The target is an ORF6N domain-containing protein from Bacteroidales.

Target sequence: MDLQIIQNKIFEVRGYRVMLDLHLAELYQVETRALKQAVKRNIDRFPSDFMFELNKDEWLGLITNCDKFPDNIRHTPTPPMAFTEQG

Starting nanobody, numbered sequentially along the chain: QVQLQESGGGLVQAGGSLRLSCTYSGQISSILLFGWFRQAPGKERETVATIFAKIGLTQYADAVKGRFTISRDNAKDTVYLEMNSLKPEDTAVYYCASTTLSPDGTLTDNWGQGTQVTVSS

This is the structural model for those sequences.
């Protein structure tokens, strides 16, 4: 896994370093919906603040200020799930 | 399949430190997370710390924040749990686990055999 690819997909949201569900799904070559369902079905096994869903304003801010997102995501944005680094 | 083997457990005095190791092998490319879990007698198994395998983001249970550190050394195929400022309530069997994400979105856990940590007062 290329470090530059990973670094380009780490953002700061609410003071956390995060990776978004679409980028994590890409790394594992799975559909984003499949990743989100797997996490939601198993959420009780993870520490608190392991993930949160972006609100619309946070998502719009990332899309507007960053060209790292695919064009189709920019056109029909649904706020993604963010996986956090705590601590 | 992923195989996991814990080591490094033992008896330690309160306030002391211990480092657990978990060596892993097998089909590791689809591992989403590694984690440390613990189970004290008469209690349910609980999450201690997790680390995302490919991106390195870490998460901790509230009870261990600031005292425990999870890390991974990819060159040695090993996940570590550094435990500092140990308390008697940290006494438990500690398990290493991996969570594999299949293409259809199924999560599958693989568990080690566990290593005993005993913290005396």
């Amino acid at each position: 896994m290329d470090l530059q690819i990973i670094q380009n997909k780490i953002f700061e949201v609410r003071g956390y370093r995060v990776m978004l569900d679409l980028h994590l799904a890409e790394l594992y070559q799975v559909e984003t919906r499949a990743l989100k369902q797997a996490v939601k079905r198993n959420i009780d096994r993870f520490p608190s603040d392991f993930m949160f869903e972006l609100n619309k304003d946070e998502w719009l801010g990332l899309i507007t200020n960053c060209d790292k997102f695919p064009d189709n995501i920019r056109h029909t944005p649904t706020p993604p799930m963010a996986f956090t680094e705590q601590g | 399949q992923v195989q996991l083997q814990e080591s490094g457990g033992g008896l330690v005095q309160a306030g002391g430190s211990l480092r657990l190791s978990c060596t892993y092998s097998g089909q590791i490319s689809s591992i989403l997370l590694f984690g440390w879990f613990r189970q004290a007698p008469g209690k349910e198994r609980e999450t201690v710390a997790t680390i995302f395998a490919k991106i390195g983001l870490t998460q901790y249970a509230d009870a261990v924040k600031g005292r425990f550190t999870i890390s991974r050394d990819n060159a040695k195929d090993t996940v570590y749990l550094e435990m500092n400022s140990l308390k008697p309530e940290d006494t438990a069997v500690y398990y290493c686990a991996s969570t594999t994400l299949s293409p259809d979105g199924t999560l599958t856990d693989n568990w080690g055999q566990g290593t005993q940590v005993t913290v005396s007062s």

All structures and effects on binding described here are computed by a prediction model, and none has been measured in the laboratory.

## Design 1: I55V+T106N

Ile55, in the binder's CDR2, rests against Ile6 and Met19 of the target, while Thr106 in CDR3 has no lasting partner. The design that shortens the first to valine and turns the second into asparagine scores above the starting nanobody and becomes the template, the basis for further replacements.

Val55 keeps both contacts and adds the target's helical Leu24 and Leu27, suggesting that the smaller branched side chain settles better into this hydrophobic patch. Asn106 hydrogen-bonds to target Arg41. Elsewhere, binder Thr99 gains a hydrogen bond to target Arg45, and binder Lys54 loses one to the Leu27 backbone. Either replacement could account for the gain.

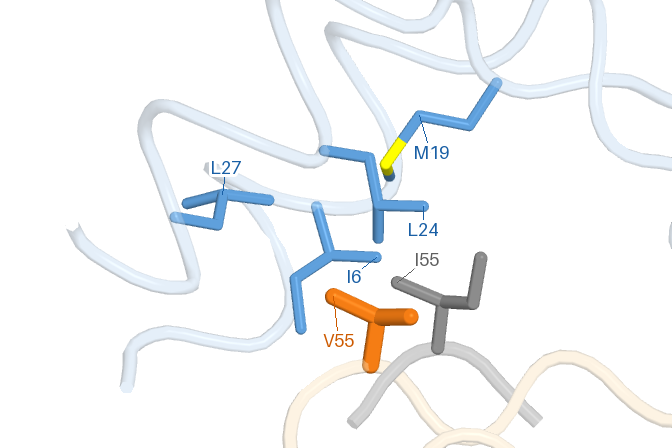
I55V, with the old side chain in gray, the new one in orange, and target residues Ile6, Met19, Leu24 and Leu27 in blue. In every panel, a dashed line is a polar contact in that particular model; the text follows the consensus of the predictions, so the two can differ.

## Design 2: L57Y+L101H

Binder Leu57 in CDR2 lies against target Glu85, and Leu101 in CDR3 meets the target's Val30, Ala34 and Leu35. With tyrosine and histidine in their places, the design is far less likely to bind, by the model, and the template stands.

No reliable binding arrangement emerges, so new contacts cannot be assigned. Histidine may be too polar for the aliphatic surface that Leu101 covers, or a rigid ring may fit poorly at 57.

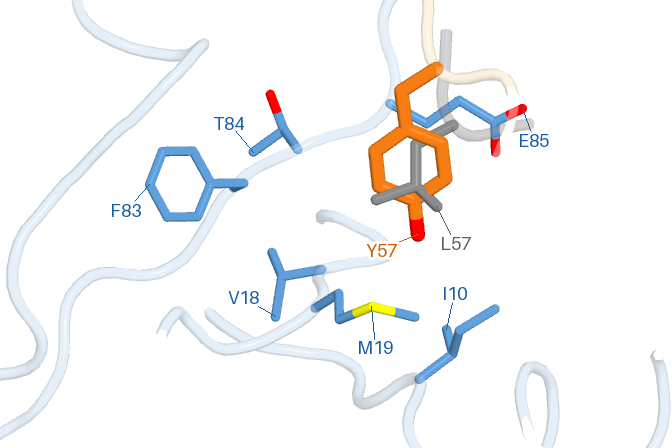
L57Y among target residues including Met19, Phe83, Thr84 and Glu85.

## Design 3: S30K

Ser30, in the binder's CDR1, makes no persistent contact with the target. Lysine here is predicted to be harmless, scoring about level with the template, and is not adopted.

Lys30 finds no steady partner either, although binder Val55 loses touch with target Leu27. The long, charged side chain probably stays in solvent, where it matters little.

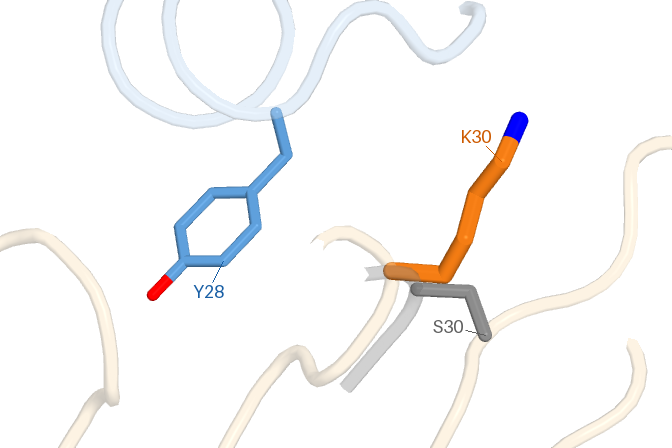
S30K near target Tyr28.

## Design 4: G105L

Gly105 in the binder's CDR3 hydrogen-bonds through its backbone to target Arg41. Replacing it with leucine is predicted to destabilize the complex severely, and the glycine stays.

The model cannot place this variant on the target with confidence. A plausible reason is that a bulky hydrocarbon side chain crowds the target helix while offering no hydrogen bonds to its polar Gln37 and Arg41.

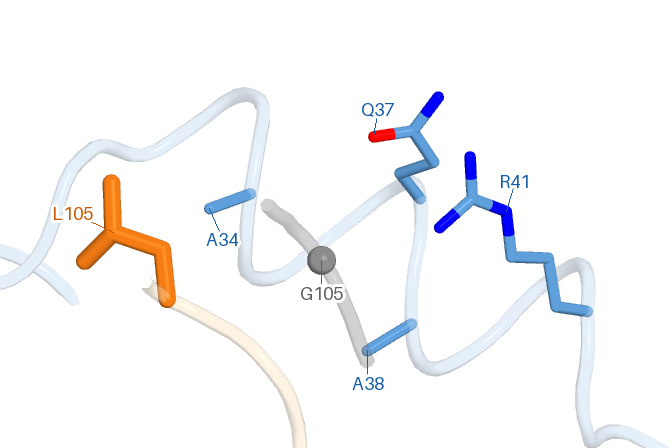
G105L laid onto the template's pose, beside target Ala34, Gln37, Ala38 and Arg41.

## Design 5: V55W

The binder's Val55 sits among Ile6, Met19, Leu24 and Leu27 of the target. Tryptophan at this position comes out far behind in the prediction and is discarded.

The complex has no dependable geometry. Tryptophan is hydrophobic like the patch, but its double ring probably needs more room than the patch provides.

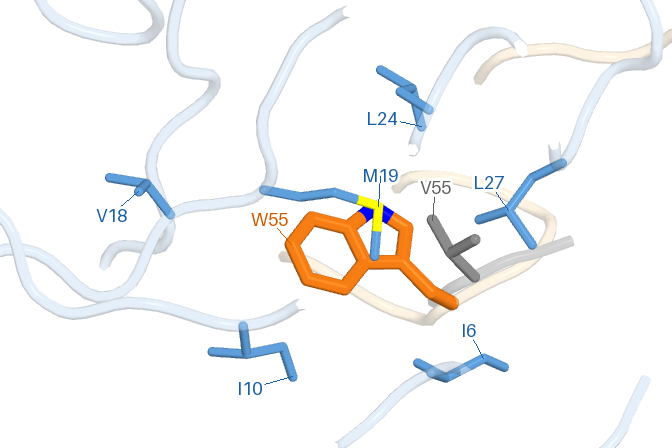
V55W with target residues including Ile6, Met19, Leu24 and Leu27.

## Design 6: L57D

Aspartate takes the place of binder Leu57, which leans on target Glu85. The design scores far below the template, which is retained.

Its docking is too uncertain to read contacts from. The likely cost is twofold: a negative charge arrives beside a glutamate, and nonpolar surface disappears near the target's Met19 and Phe83.

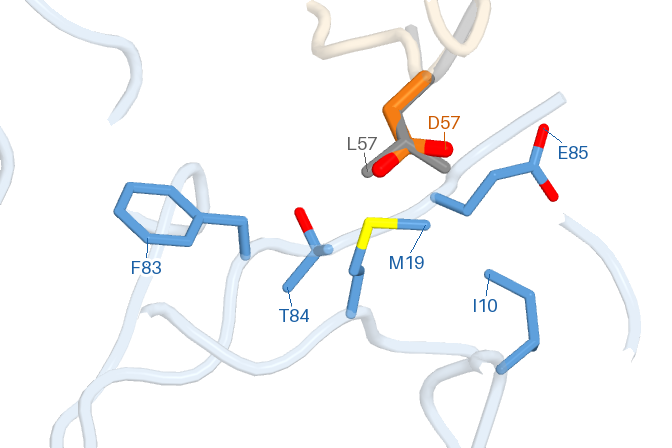
L57D laid onto the template's pose, with target Met19, Phe83, Thr84 and Glu85.

## Design 7: G56V+P103I

Binder Gly56 in CDR2 has no stable target contact, and Pro103 in CDR3 only grazes target Ala34. Changing them to valine and isoleucine is predicted to be harmful, so neither is kept.

Val56 merely brushes target Glu85, and Ile103 stays as marginal as the proline. Meanwhile binder Val55 loses target Leu24, and the bond from binder Thr99 to Arg45 disappears. Glycine permits unusual backbone angles and proline restricts them, so either replacement may disturb a loop's shape for little new contact.

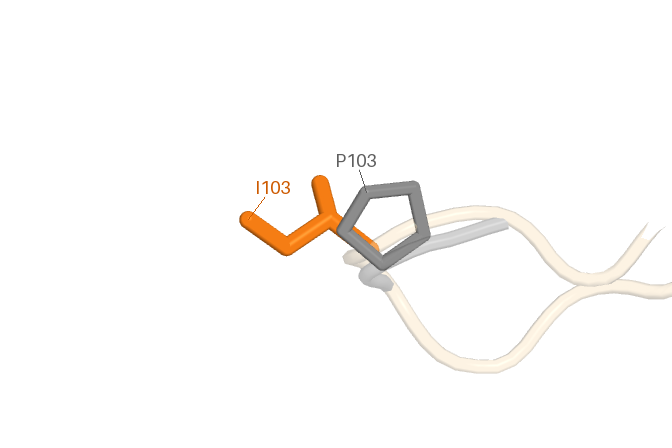
P103I, with no target residue close enough to be drawn.

## Design 8: V55F+G105F

Phenylalanine replaces both binder Val55, in the patch around target Leu24 and Leu27, and Gly105, whose backbone bonds to target Arg41. By the model, this design is much less likely to bind, and the template is unchanged.

No trustworthy complex is obtained. The two replacements cannot be separated, but each resembles an earlier one, tryptophan at 55 and leucine at 105, and both sites may be short of room for a ring.

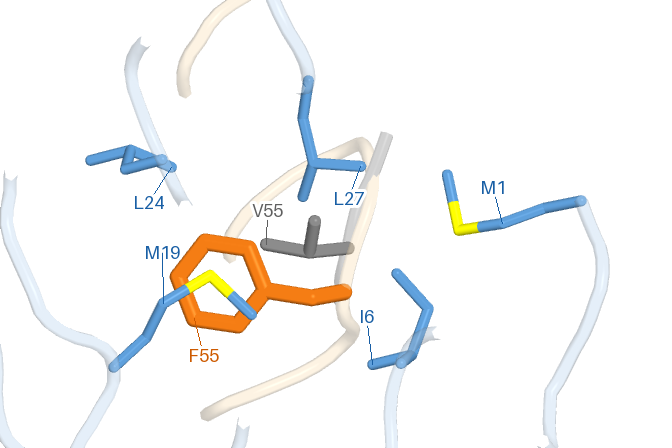
V55F with target Met1, Ile6, Met19, Leu24 and Leu27.

## Design 9: I31G+Q59R

Ile31 in the binder's CDR1 makes only glancing contact with target Tyr28. Gln59 in CDR2 lies against the target's Phe50 and Gln86 and hydrogen-bonds to the backbone of Thr84. Substituting glycine and arginine, respectively, is predicted to destabilize the complex greatly, and both are dropped.

The binder's placement becomes uncertain. The longer arginine may be unable to reproduce the glutamine's bond, or glycine may loosen CDR1.

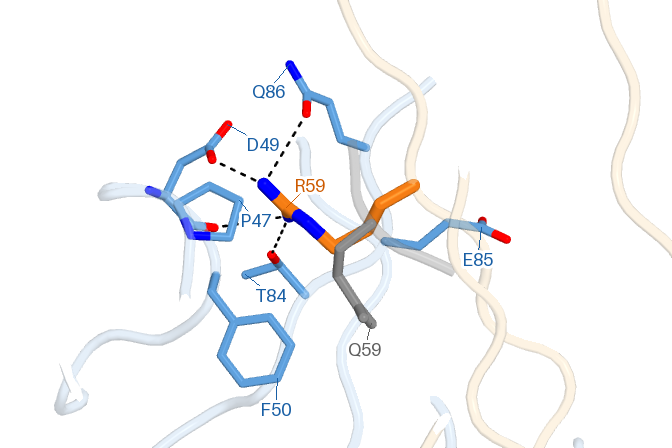
Q59R with target residues including Phe50, Thr84 and Gln86.

## Design 10: T58H

Thr58 in the binder's CDR2 forms a main-chain hydrogen bond with the backbone of target Gln86. The histidine variant scores below the template and is set aside.

His58 preserves that bond and adds a side-chain bond to the same backbone, but binder Tyr60 loses its own backbone bond to Gln86. The ring may displace a useful neighboring interaction, so a new hydrogen bond need not mean a net gain.

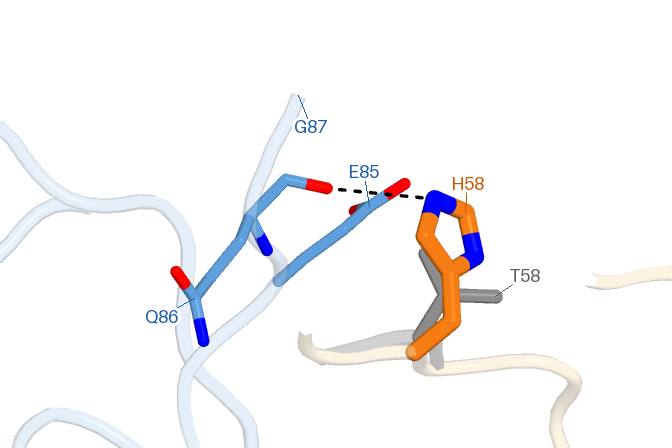
T58H beside target Glu85, Gln86 and Gly87.

## Design 11: G105M

Methionine is tried in place of binder Gly105, the backbone partner of target Arg41. It is predicted to be very harmful and does not enter the template.

Again the model finds no convincing way to dock the binder. Since flexible methionine fares like leucine, a large nonpolar side chain seems a more likely cause than branching.

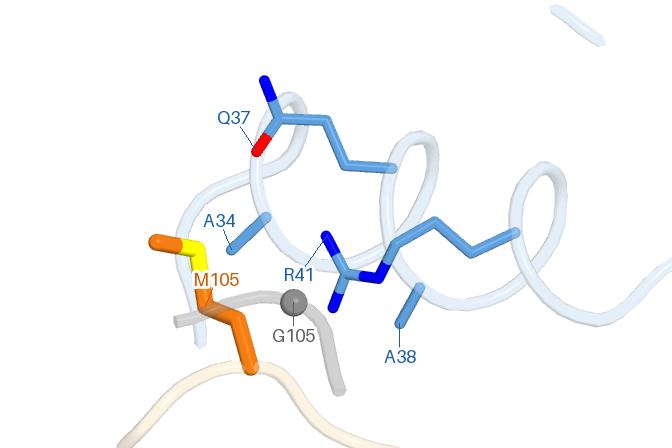
G105M beside target Ala34, Gln37, Ala38 and Arg41.

## Design 12: I28T+L57M

Binder Ile28 in CDR1 has no regular contact with the target, and Leu57 touches only Glu85. Threonine at 28 with methionine at 57 comes out far ahead in the prediction, and the pair forms the new template.

Met57 reaches the target's strand residues Met19, Phe83 and Thr84 while keeping Glu85. Binder Thr58 gains a backbone bond to Glu85, and binder Leu33 meets target Phe50. An unbranched, uncharged chain can plausibly follow this surface better than tyrosine or aspartate. Thr28 remains out of contact, which points toward Met57, although neither replacement is tested alone.

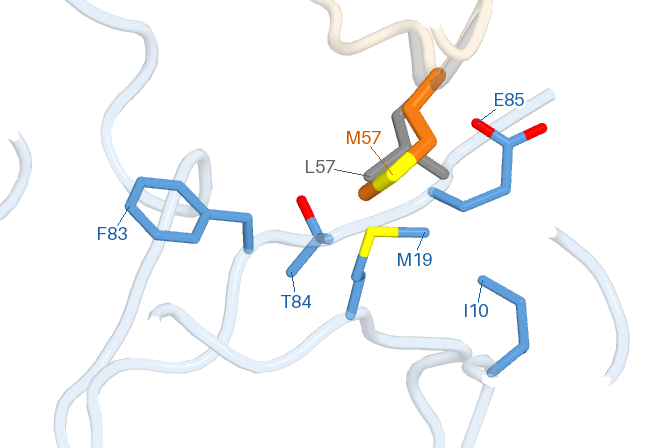
L57M with target Met19, Phe83, Thr84 and Glu85.

## Design 13: I31W

Binder Ile31, at the fringe of target Tyr28, is enlarged to tryptophan. The result scores well below the template and is not carried forward.

Trp31 hardly reaches Tyr28 either. Binder Leu33 shifts from target Phe50 to Phe46, and Thr58 trades its bonds to Glu85 and Gly87 for one to the Gln86 backbone. The ring may alter how the binder sits, but the local contacts do not explain so large a loss.

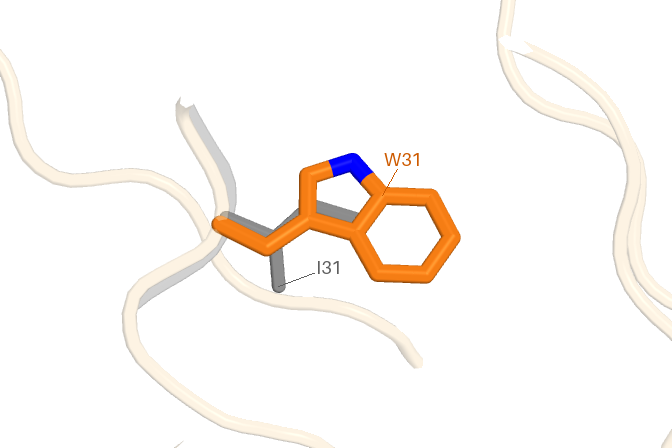
I31W, with no target residue within drawing range.

## Design 14: L33Y+S102P

Leu33 in the binder's CDR1 rests on target Phe50, and Ser102 in CDR3 lightly touches target Ala34. With tyrosine and proline installed, the model rates binding as far less likely, and the template stays.

Tyr33 contacts target Phe46 instead, and Pro102 just skims Val30. The binder's framework gains contact with Arg45 and Phe46, but its Lys54 leaves target Met1, Leu101 leaves Ala34, and Asp104 loses a backbone bond to Arg41. Proline may bend CDR3 away from the helix, or the larger tyrosine may tilt the binder.

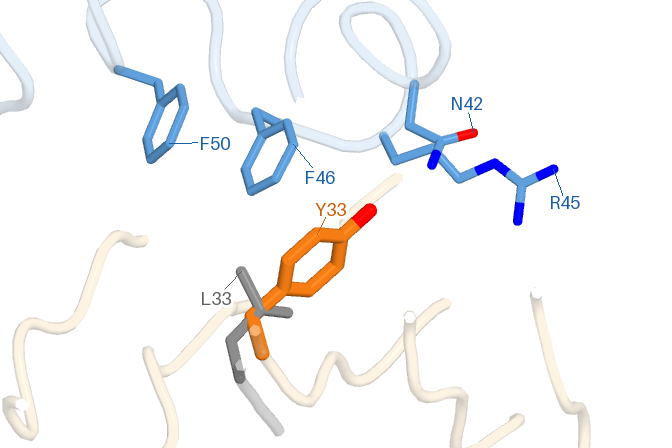
L33Y with target Asn42, Arg45, Phe46 and Phe50.

## Design 15: V55I+N106T

These replacements restore the starting residues at binder Val55, which contacts target Ile6, Met19, Leu24 and Leu27, and Asn106, which bonds to Arg41. The design falls far behind in the prediction, so valine and asparagine remain.

Ile55 gives up both target leucines, and Thr106 scarcely reaches Arg41. Binder Met57 also exchanges Phe83 for Val18, and Thr58 loses its bonds to Glu85 and Gly87. One extra carbon at 55 may hold CDR2 slightly off the surface, though the lost bond at 106 could matter too.

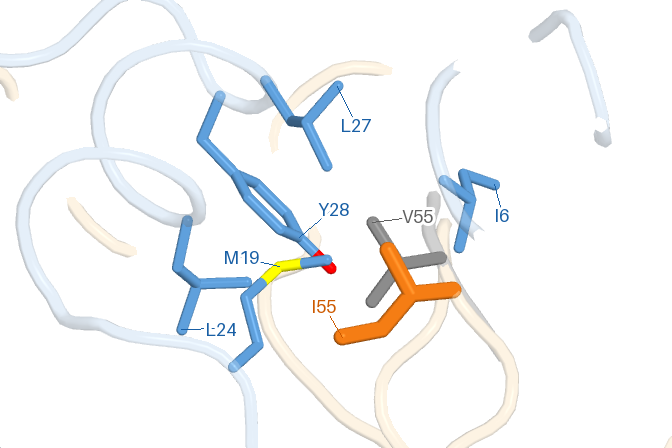
V55I with target Ile6, Met19, Leu24, Leu27 and Tyr28.

## Design 16: G105N

Binder Gly105, which engages target Arg41 through its backbone, becomes asparagine. The replacement is predicted to stabilize the complex and is kept.

Asn105 retains the Arg41 bond, lies against the target's Ala34 and Gln37, hydrogen-bonds to Gln37, and makes a backbone-to-backbone bond with Ala38. Binder Asn106 switches from Arg41 to target Asn42. Unlike leucine, methionine and phenylalanine, asparagine offers a compact amide that can pair with the helix's polar groups. It also tolerates glycine-like backbone angles, which may help.

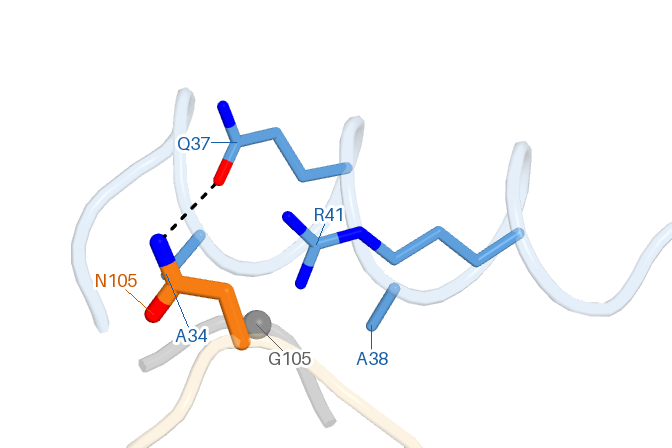
G105N beside target Ala34, Gln37, Ala38 and Arg41.

## What the predictions favor

The best design overall carries I28T+I55V+L57M+G105N+T106N. It scores far above the starting nanobody, and its interface is modelled with confidence.

Final sequence: QVQLQESGGGLVQAGGSLRLSCTYSGQTSSILLFGWFRQAPGKERETVATIFAKVGMTQYADAVKGRFTISRDNAKDTVYLEMNSLKPEDTAVYYCASTTLSPDNNLTDNWGQGTQVTVSS

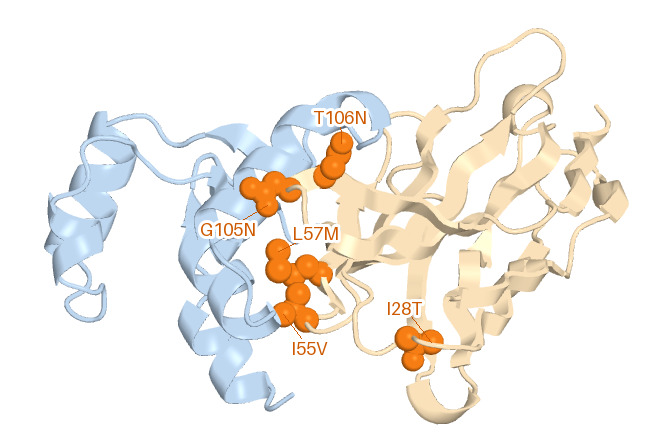
The final complex, with the target in pale blue, the binder in pale orange, and side chains that differ from the start as orange spheres.

The predictions favor closely fitted hydrophobic side chains in CDR2: a small branched valine at 55 for the target's Ile6, Leu24 and Leu27, and a flexible methionine at 57 for Met19 and Phe83. Beside them, binder Phe52, never varied, covers target Leu24, Tyr28, Phe50 and Phe83, while Thr58, Gln59 and Tyr60 hydrogen-bond along the target's Thr84 to Gly87. In CDR1, Leu32 meets target Tyr28 and Leu33 meets Phe46.

In CDR3, the model prefers compact amides at 105 and 106, facing the target's Gln37, Arg41 and Asn42. Binder Leu101 and Leu107 supply nonpolar contact on either side, and Asp109 forms a salt bridge with target Arg45.

The predictions argue against aromatic rings at binder position 55, a negative charge at 57, histidine at 58, tryptophan at 31 and large nonpolar side chains at 105. With less certainty, since they come from paired replacements, they also discourage changing Gly56, Gln59 or the stretch from Leu101 to Pro103, and placing tyrosine at 33 or 57.